# Editing a nanobody against a Fic family protein

The target is a Fic family protein from Bacteroidota.

Target sequence: MFPAARFLQVSMIEFENEILNNLLDKYEKFDSVFLTDIARVHAELLYIHPFREGNGRTARLLLNLMLRKNGWEILDFTKMNEELFEKYIFAVQSASMKNYQPMIEVIELLL

Starting nanobody sequence: QVQLVESGGGLVQPGRSLRLSCAASGYSLSDEIMAWYRQAPGKQRELVASINSSGITSYADSVKGRFTISRDNGKNTVYLQMNSLKPEDTAVYYCNVLNWPYWGQGTQVTVSS

Computed backbone of the complex, before any changes:
């Protein structure tokens, strides 16, 4: 079930090259560019699942670190309820098809 | 090394219940969003139920009120309680981490007179 080590290596190289290396050193505005980039990082890390445990926590931590690094408040995950969870499920599925707008909406609701 | 193994399927009459189990080895489920999917012959695999690490759940409309997903992190296991089964629930049921592309063999559920 869990990907073979060779698949993970290729997926992490692609994540680095296509997403991490294309991030800005600093984001001056809280806008769609910033929101799209943090949504992509969050969703793609969850998809790759590079660790034996803590992938969800790591993906959430990285999202909040990107927010804090650029001077913004971190997300309040205590707001998660059944309605927002349904939106999050849809957002994760949409991100697998490279549509990050649902994830941006979820991020905005958790601010 | 890492396995998710589904069990508990079978042949049952309409209106009866089954409880599916999904046991993981080599991987901790405690921080995962876990999900049950099903695939009927000739159809695409569909998401049936999801549960996050805090126990918040979500269900497809077709099973809402009849199916209950739950988890026991101490046993590294996820469950699907299926009540009031209907012939249209007939499918192979799979558990997985939400949106992961790698699948086990699943467990067959057949609801028939």
């Amino acid at each position: 079930m869990f990907p073979a080590a060779r698949f993970l290596q290729v997926s992490m190289i692609e994540f680095e090259n296509e997403i991490l290396n294309n991030l800005l050193d600093k984001y001056e505005k809280f806008d769609s560019v910033f929101l799209t980039d943090i949504a992509r990082v969050h969703a793609e890390l969850l998809y790759i699942h590079p660790f034996r445990e803590g992938n969800g926590r790591t993906a959430r931590l990285l999202l909040n670190l990107m927010l804090r690094k650029n001077g913004w408040e971190i997300l309040d995950f205590t707001k998660m309820n059944e309605e927002l969870f349904e939106k999050y499920i849809f957002a994760v599925q949409s991100a697998s098809m490279k549509n990050y707008q649902p994830m941006i909406e979820v991020i905005e609701l958790l601010l | 090394q890492v396995q998710l193994v589904e069990s508990g399927g079978g042949l049952v009459q309409p209106g009866r219940s089954l409880r599916l189990s999904c046991a993981a080895s080599g991987y901790s489920l405690s921080d995962e969003i876990m999900a049950w999917y099903r695939q009927a012959p000739g159809k695409q695999r569909e998401l049936v139920a999801s549960i996050n690490s805090s126990g918040i759940t979500s269900y497809a409309d077709s099973v809402k009120g009849r199916f209950t997903i739950s988890r026991d992190n101490g046993k590294n296991t996820v469950y699907l309680q299926m009540n009031s089964l209907k012939p249209e629930d007939t499918a192979v049921y799979y558990c997985n981490v939400l949106n992961w592309p790698y699948w086990g063999q699943g467990t067959q559920v057949t609801v028939s007179s």

Every structure and binding effect here is computed rather than measured.

## Serine 58 to aspartate, tryptophan 100 to tyrosine

With the starting nanobody as the template, these edits keep predicted affinity about at baseline. Binder Tyr100 touches target Phe2, Pro3 and His49, as the tryptophan does. Binder Asp58 keeps target Phe85 and adds Glu86 and Ile89, but repulsion from Glu86 may cancel that gain. The template is unchanged.

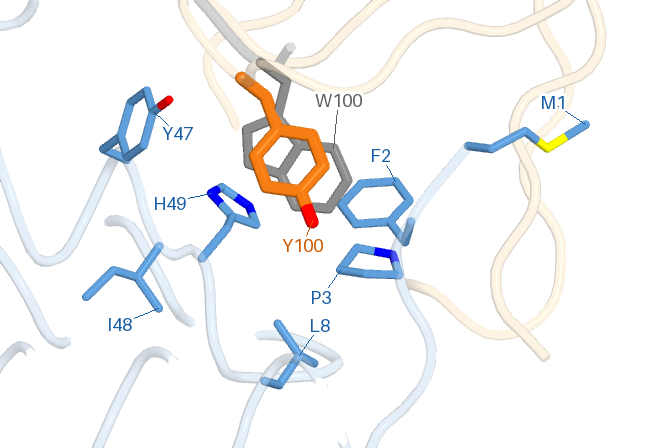
Tryptophan 100 (gray) to tyrosine (orange), with target residues including Phe2, Pro3 and His49 in blue. Dashes in these pictures mark polar contacts in a single prediction; the discussion ignores those that don't recur across predictions.

## Aspartate 31 to tyrosine, asparagine 52 to phenylalanine

With both edits in place, predicted binding falls sharply, and neither is kept. In the template, binder Asp31 in CDR1 forms salt bridges with target Arg57 and Arg60 and hydrogen bonds to the backbone of Gly56 and Arg57, while binder Asn52 rests against target Phe85. The design cannot be placed reliably, so losing the carboxylate is only a plausible cause.

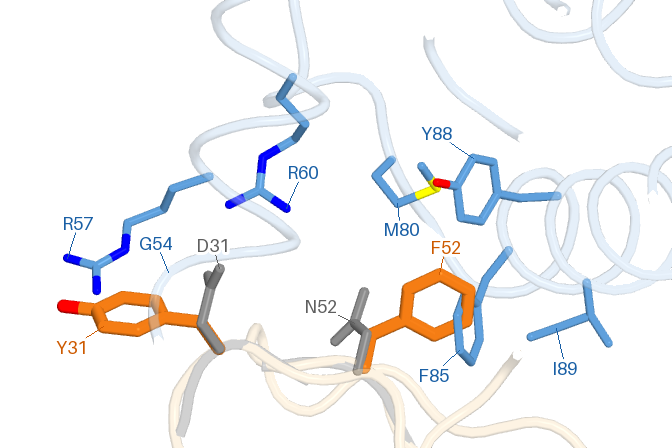
Aspartate 31 to tyrosine and asparagine 52 to phenylalanine, overlaid on the template's pose near target Arg57, Arg60 and Phe85.

## Isoleucine 56 to lysine, asparagine 99 to glycine

Modelled binding after these edits is far worse than that of the template, which stays. Binder Ile56 in CDR2 lies against target Met80, Asn81, Glu82 and Phe85, and binder Asn99 in CDR3 hydrogen bonds to the backbone of target Val92. With no trustworthy structure for the design, the loss cannot be pinned on either edit.

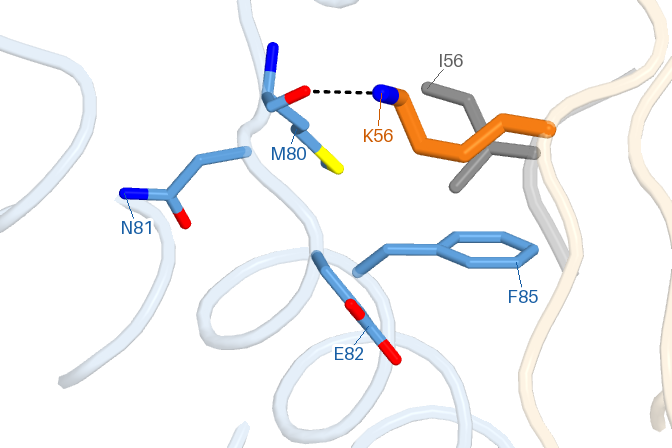
Isoleucine 56 to lysine, beside target Met80, Asn81, Glu82 and Phe85.

## Glutamate 32 to tyrosine, serine 50 to isoleucine

The predicted effect of this pair is much weaker binding, so it is dropped. Binder Glu32 hydrogen bonds to target His49, and binder Ser50 sits against target Phe85 and Ile89. Both replacements are bulkier and may crowd the interface, though their placement is too uncertain to tell.

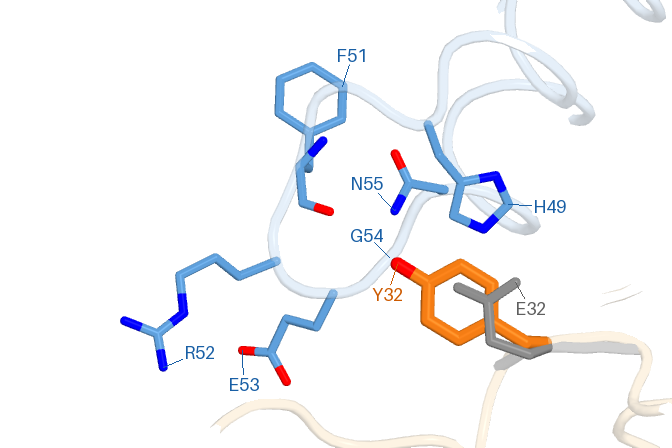
Glutamate 32 to tyrosine, overlaid on the template's pose near target His49 and Asn55.

## Isoleucine 56 to lysine, tryptophan 100 to tyrosine

Against the template, these edits lower predicted affinity and are discarded. Binder Lys56 loses target Met80, and binder Tyr100 keeps only target His49. Binder Val2, Tyr27 and Glu32 also lose packing. Since Tyr100 is tolerated in the first design, suspicion falls on the lysine, whose charge may suit Met80 and Phe85 poorly.

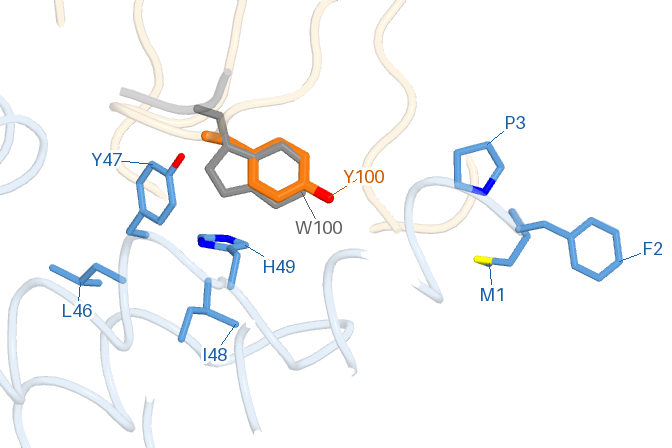
Tryptophan 100 to tyrosine, beside target Phe2, Pro3 and His49.

## Serine 28 to alanine, isoleucine 33 to tryptophan

With these edits in place, computed binding falls, and the template stands. Binder position 28 only grazes the target either way. Binder Trp33 keeps target Phe85 and Tyr88 and adds Arg60 and Met80, but nearby binder Asp31 loses its hydrogen bonds to the target backbone. The large ring may gain its packing by displacing CDR1.

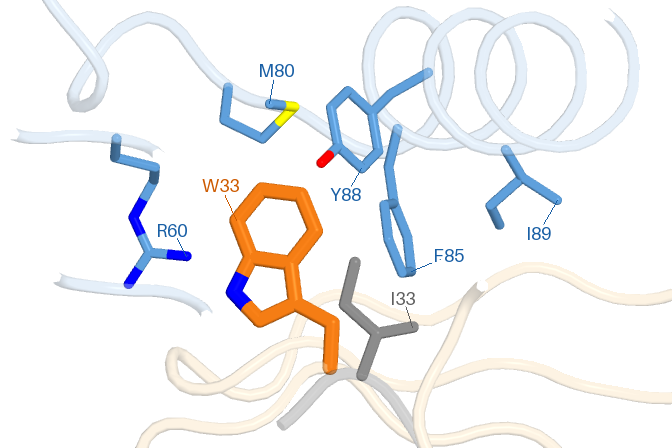
Isoleucine 33 to tryptophan, among target Arg60, Met80, Phe85 and Tyr88.

## Isoleucine 56 to asparagine, tyrosine 102 to phenylalanine

Predicted binding after this pair is worse than the template's, so neither edit is kept. Binder Asn56 loses target Met80 and binder Phe102 loses target Met1, although binder Thr57 gains a hydrogen bond to target Glu82. Another polar residue at 56 accompanying a loss suggests a hydrophobic preference there.

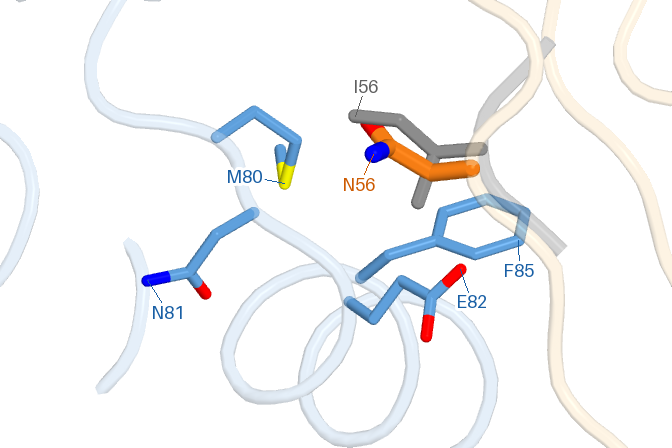
Isoleucine 56 to asparagine, beside target Met80, Glu82 and Phe85.

## Leucine 29 to isoleucine, serine 50 to alanine

The expected effect of these edits is stronger binding, and this design becomes the template. Binder position 29 has no lasting target contact before or after. Binder Ala50 keeps target Phe85 and gives up Ile89. A methyl group may suit that aromatic ring better than a hydroxyl, or Ile29 may settle CDR1; the contacts do not decide it.

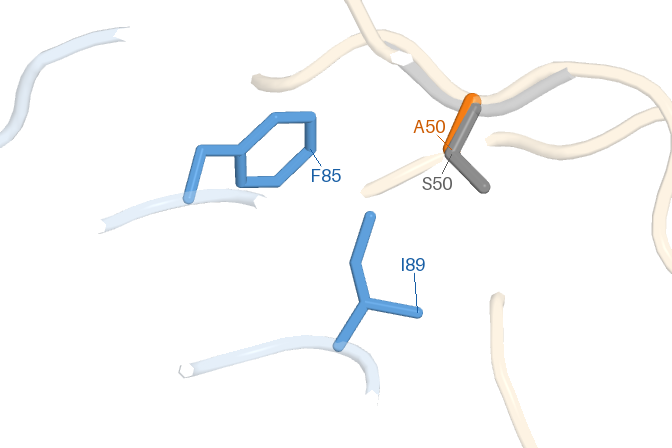
Serine 50 to alanine, beside target Phe85 and Ile89.

## Asparagine 99 to glycine, tryptophan 100 to phenylalanine

With the new template as the baseline, these edits leave predicted affinity about level and are not adopted. Binder Gly99 loses the hydrogen bond to target Val92, and binder Phe100 keeps target Phe2 and His49 but loses Pro3. Apparently neither that bond nor the full tryptophan ring is essential.

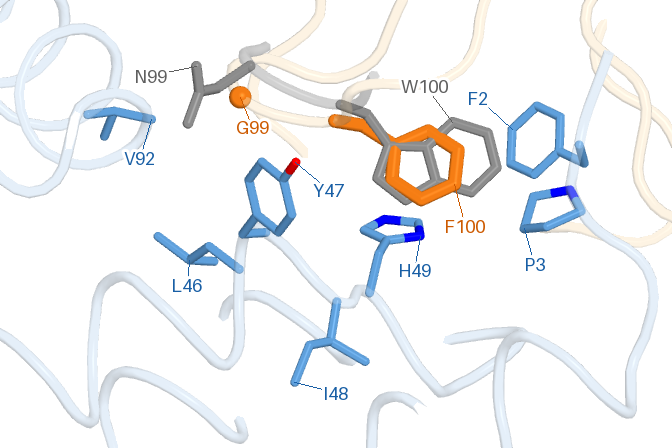
Asparagine 99 to glycine and tryptophan 100 to phenylalanine, near target Phe2, His49 and Val92.

## Glycine 26 to alanine, aspartate 31 to asparagine

With this pair in place, modelled binding falls, and the template stays. Binder Gly26 has only a glancing contact with target Arg52 to lose. Binder Asn31, however, holds none of the aspartate's salt bridges or hydrogen bonds. The two side chains are similar in size, which points to charge as what target Arg57 and Arg60 need.

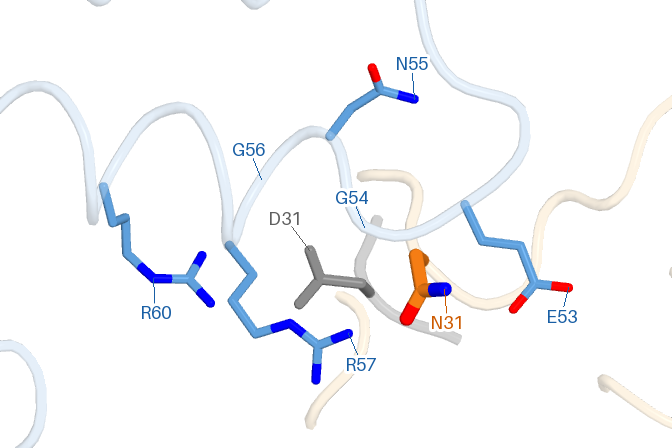
Aspartate 31 to asparagine, beside target Gly56, Arg57 and Arg60.

## Glutamate 32 to arginine, threonine 57 to isoleucine

Computed binding after these edits is far worse than the template's, and both are dropped. Binder Arg32 trades hydrogen bonds with target His49 and Asn55 for ones to the backbone of Phe51 and Arg52, and binder Tyr27 loses hold of His49. Binder position 57 remains peripheral, so the long, positive arginine is the likelier cause.

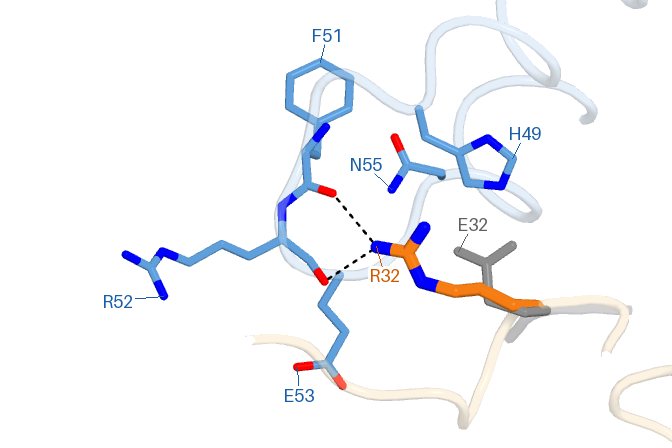
Glutamate 32 to arginine, among target His49, Phe51, Arg52 and Asn55.

## Serine 58 to arginine, leucine 98 to phenylalanine

The predicted effect here is weaker binding, leaving the template unchanged. Binder Arg58 adds contact with target Glu86 without forming a salt bridge, and binder Phe98 adds target Gln93 to Ile89 and Val92. Meanwhile, binder Ser28 and Asn99 lose hydrogen bonds to the target backbone, so the extra bulk may shift the nanobody.

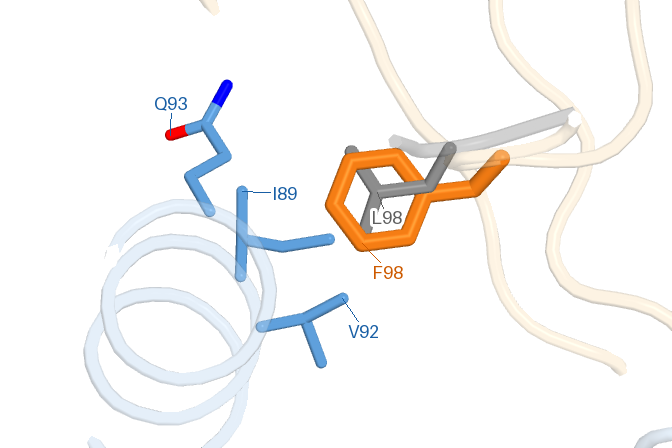
Leucine 98 to phenylalanine, beside target Ile89, Val92 and Gln93.

## Alanine 50 to serine, leucine 98 to isoleucine

Relative to the template, these edits lower predicted affinity and are set aside. Binder Ser50 regains target Ile89, but binder Ile98 loses target Val92, and binder Asp31 lets go of target Gly56. Either the restored hydroxyl or isoleucine's branching closer to the backbone could be responsible.

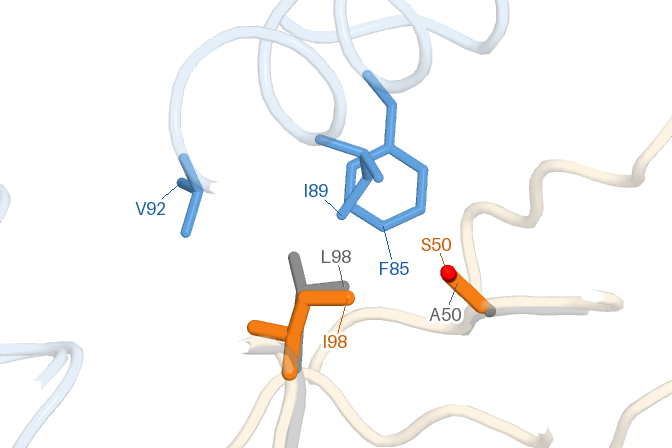
Alanine 50 to serine and leucine 98 to isoleucine, along target Phe85, Ile89 and Val92.

## Asparagine 99 to valine, tryptophan 100 to proline

With both edits in place, predicted binding rises, making this the template. Binder Val99 gives up the hydrogen bond to target Val92 but nestles among Leu46, Tyr47 and Val92. Binder Pro100 swaps target Pro3 for Tyr47 and may stiffen CDR3. Binder Tyr37 and Ser58 gain hydrogen bonds to target Gln93 and Glu86, respectively. Together these changes seem to outweigh losses such as binder Ile56 leaving target Met80 and Glu82.

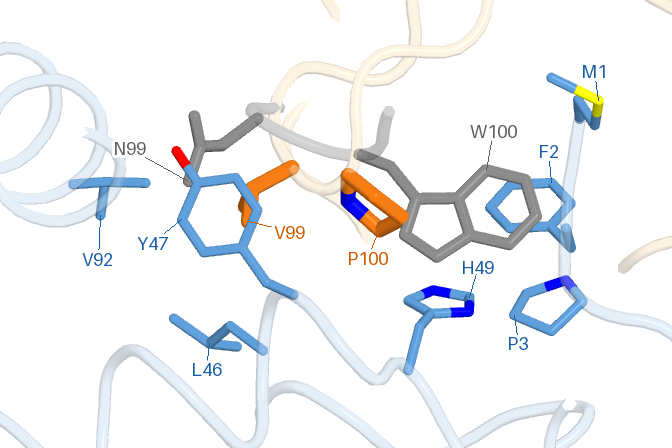
Asparagine 99 to valine and tryptophan 100 to proline, near target Leu46, Tyr47, His49 and Val92.

## Serine 28 to glutamate, serine 58 to asparagine

Modelled binding after these edits is on par with that of the template, which is retained. Binder Glu28 makes fuller contact with target Glu53, though both are acidic. Binder Asn58 still touches target Glu86 but loses the hydrogen bond. Small gains and costs may cancel.

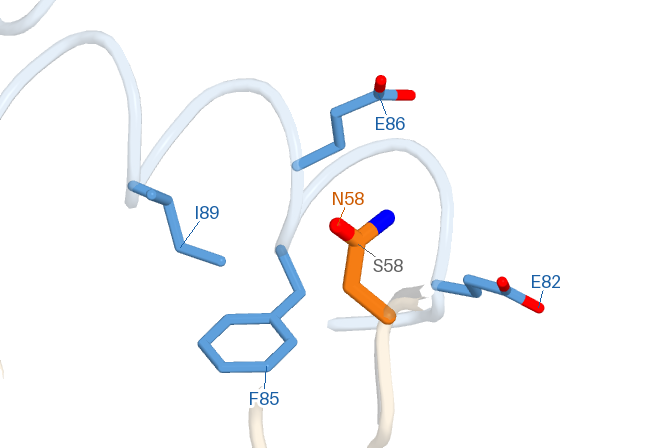
Serine 58 to asparagine, beside target Phe85 and Glu86.

## Tyrosine 27 to leucine, serine 58 to alanine

The expected effect of this pair is stronger binding, and both edits are carried forward. Binder Leu27 abandons the tyrosine's contacts with target Phe2, His49 and Arg52, while binder Ala58 rests on target Phe85 and Glu86 without a hydrogen bond. New hydrogen bonds join binder Ser28 to target Glu53 and the backbone of binder Tyr59 to target Glu82. The edited residues' own contacts do not explain the gain; the nanobody may seat better overall.

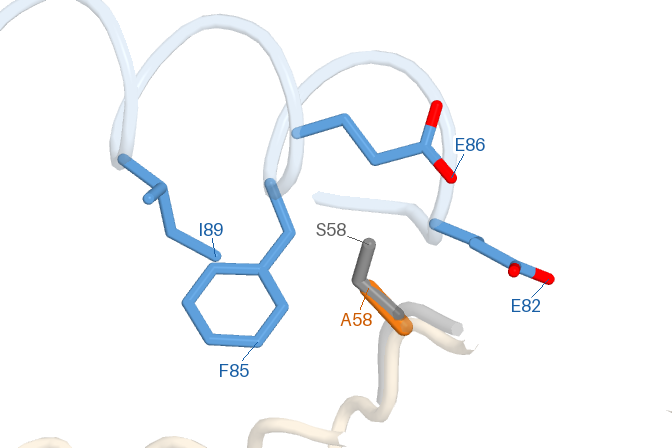
Serine 58 to alanine, beside target Glu82, Phe85 and Glu86.

## The final design and what this target wants

That last design is the overall best, with predicted binding far better than the start. It carries leucine 29 to isoleucine, serine 50 to alanine, asparagine 99 to valine, tryptophan 100 to proline, tyrosine 27 to leucine and serine 58 to alanine.

Final sequence: QVQLVESGGGLVQPGRSLRLSCAASGLSISDEIMAWYRQAPGKQRELVAAINSSGITAYADSVKGRFTISRDNGKNTVYLQMNSLKPEDTAVYYCNVLVPPYWGQGTQVTVSS

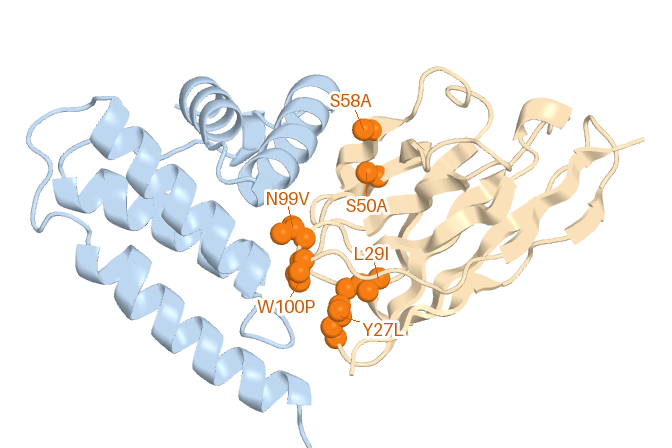
The final complex, with the target pale blue, the binder pale orange and the changed side chains as orange spheres.

The predictions favor an acidic CDR1, with binder Asp31 facing target Arg57 and Arg60 and binder Glu32 bonded to target His49. Around target Phe85, they favor alanines at binder positions 50 and 58 and isoleucines at 33 and 56. In CDR3, they favor compact nonpolar side chains: binder Leu98 against target Ile89, and binder Val99 and Pro100 over target Leu46, Tyr47, His49 and Val92.

Because the edits come in pairs, each single-position preference is an inference. On that basis, avoid removing either CDR1 acid, making binder position 56 polar, or putting large aromatics at 33 and 98, where added contact comes with weaker predicted binding.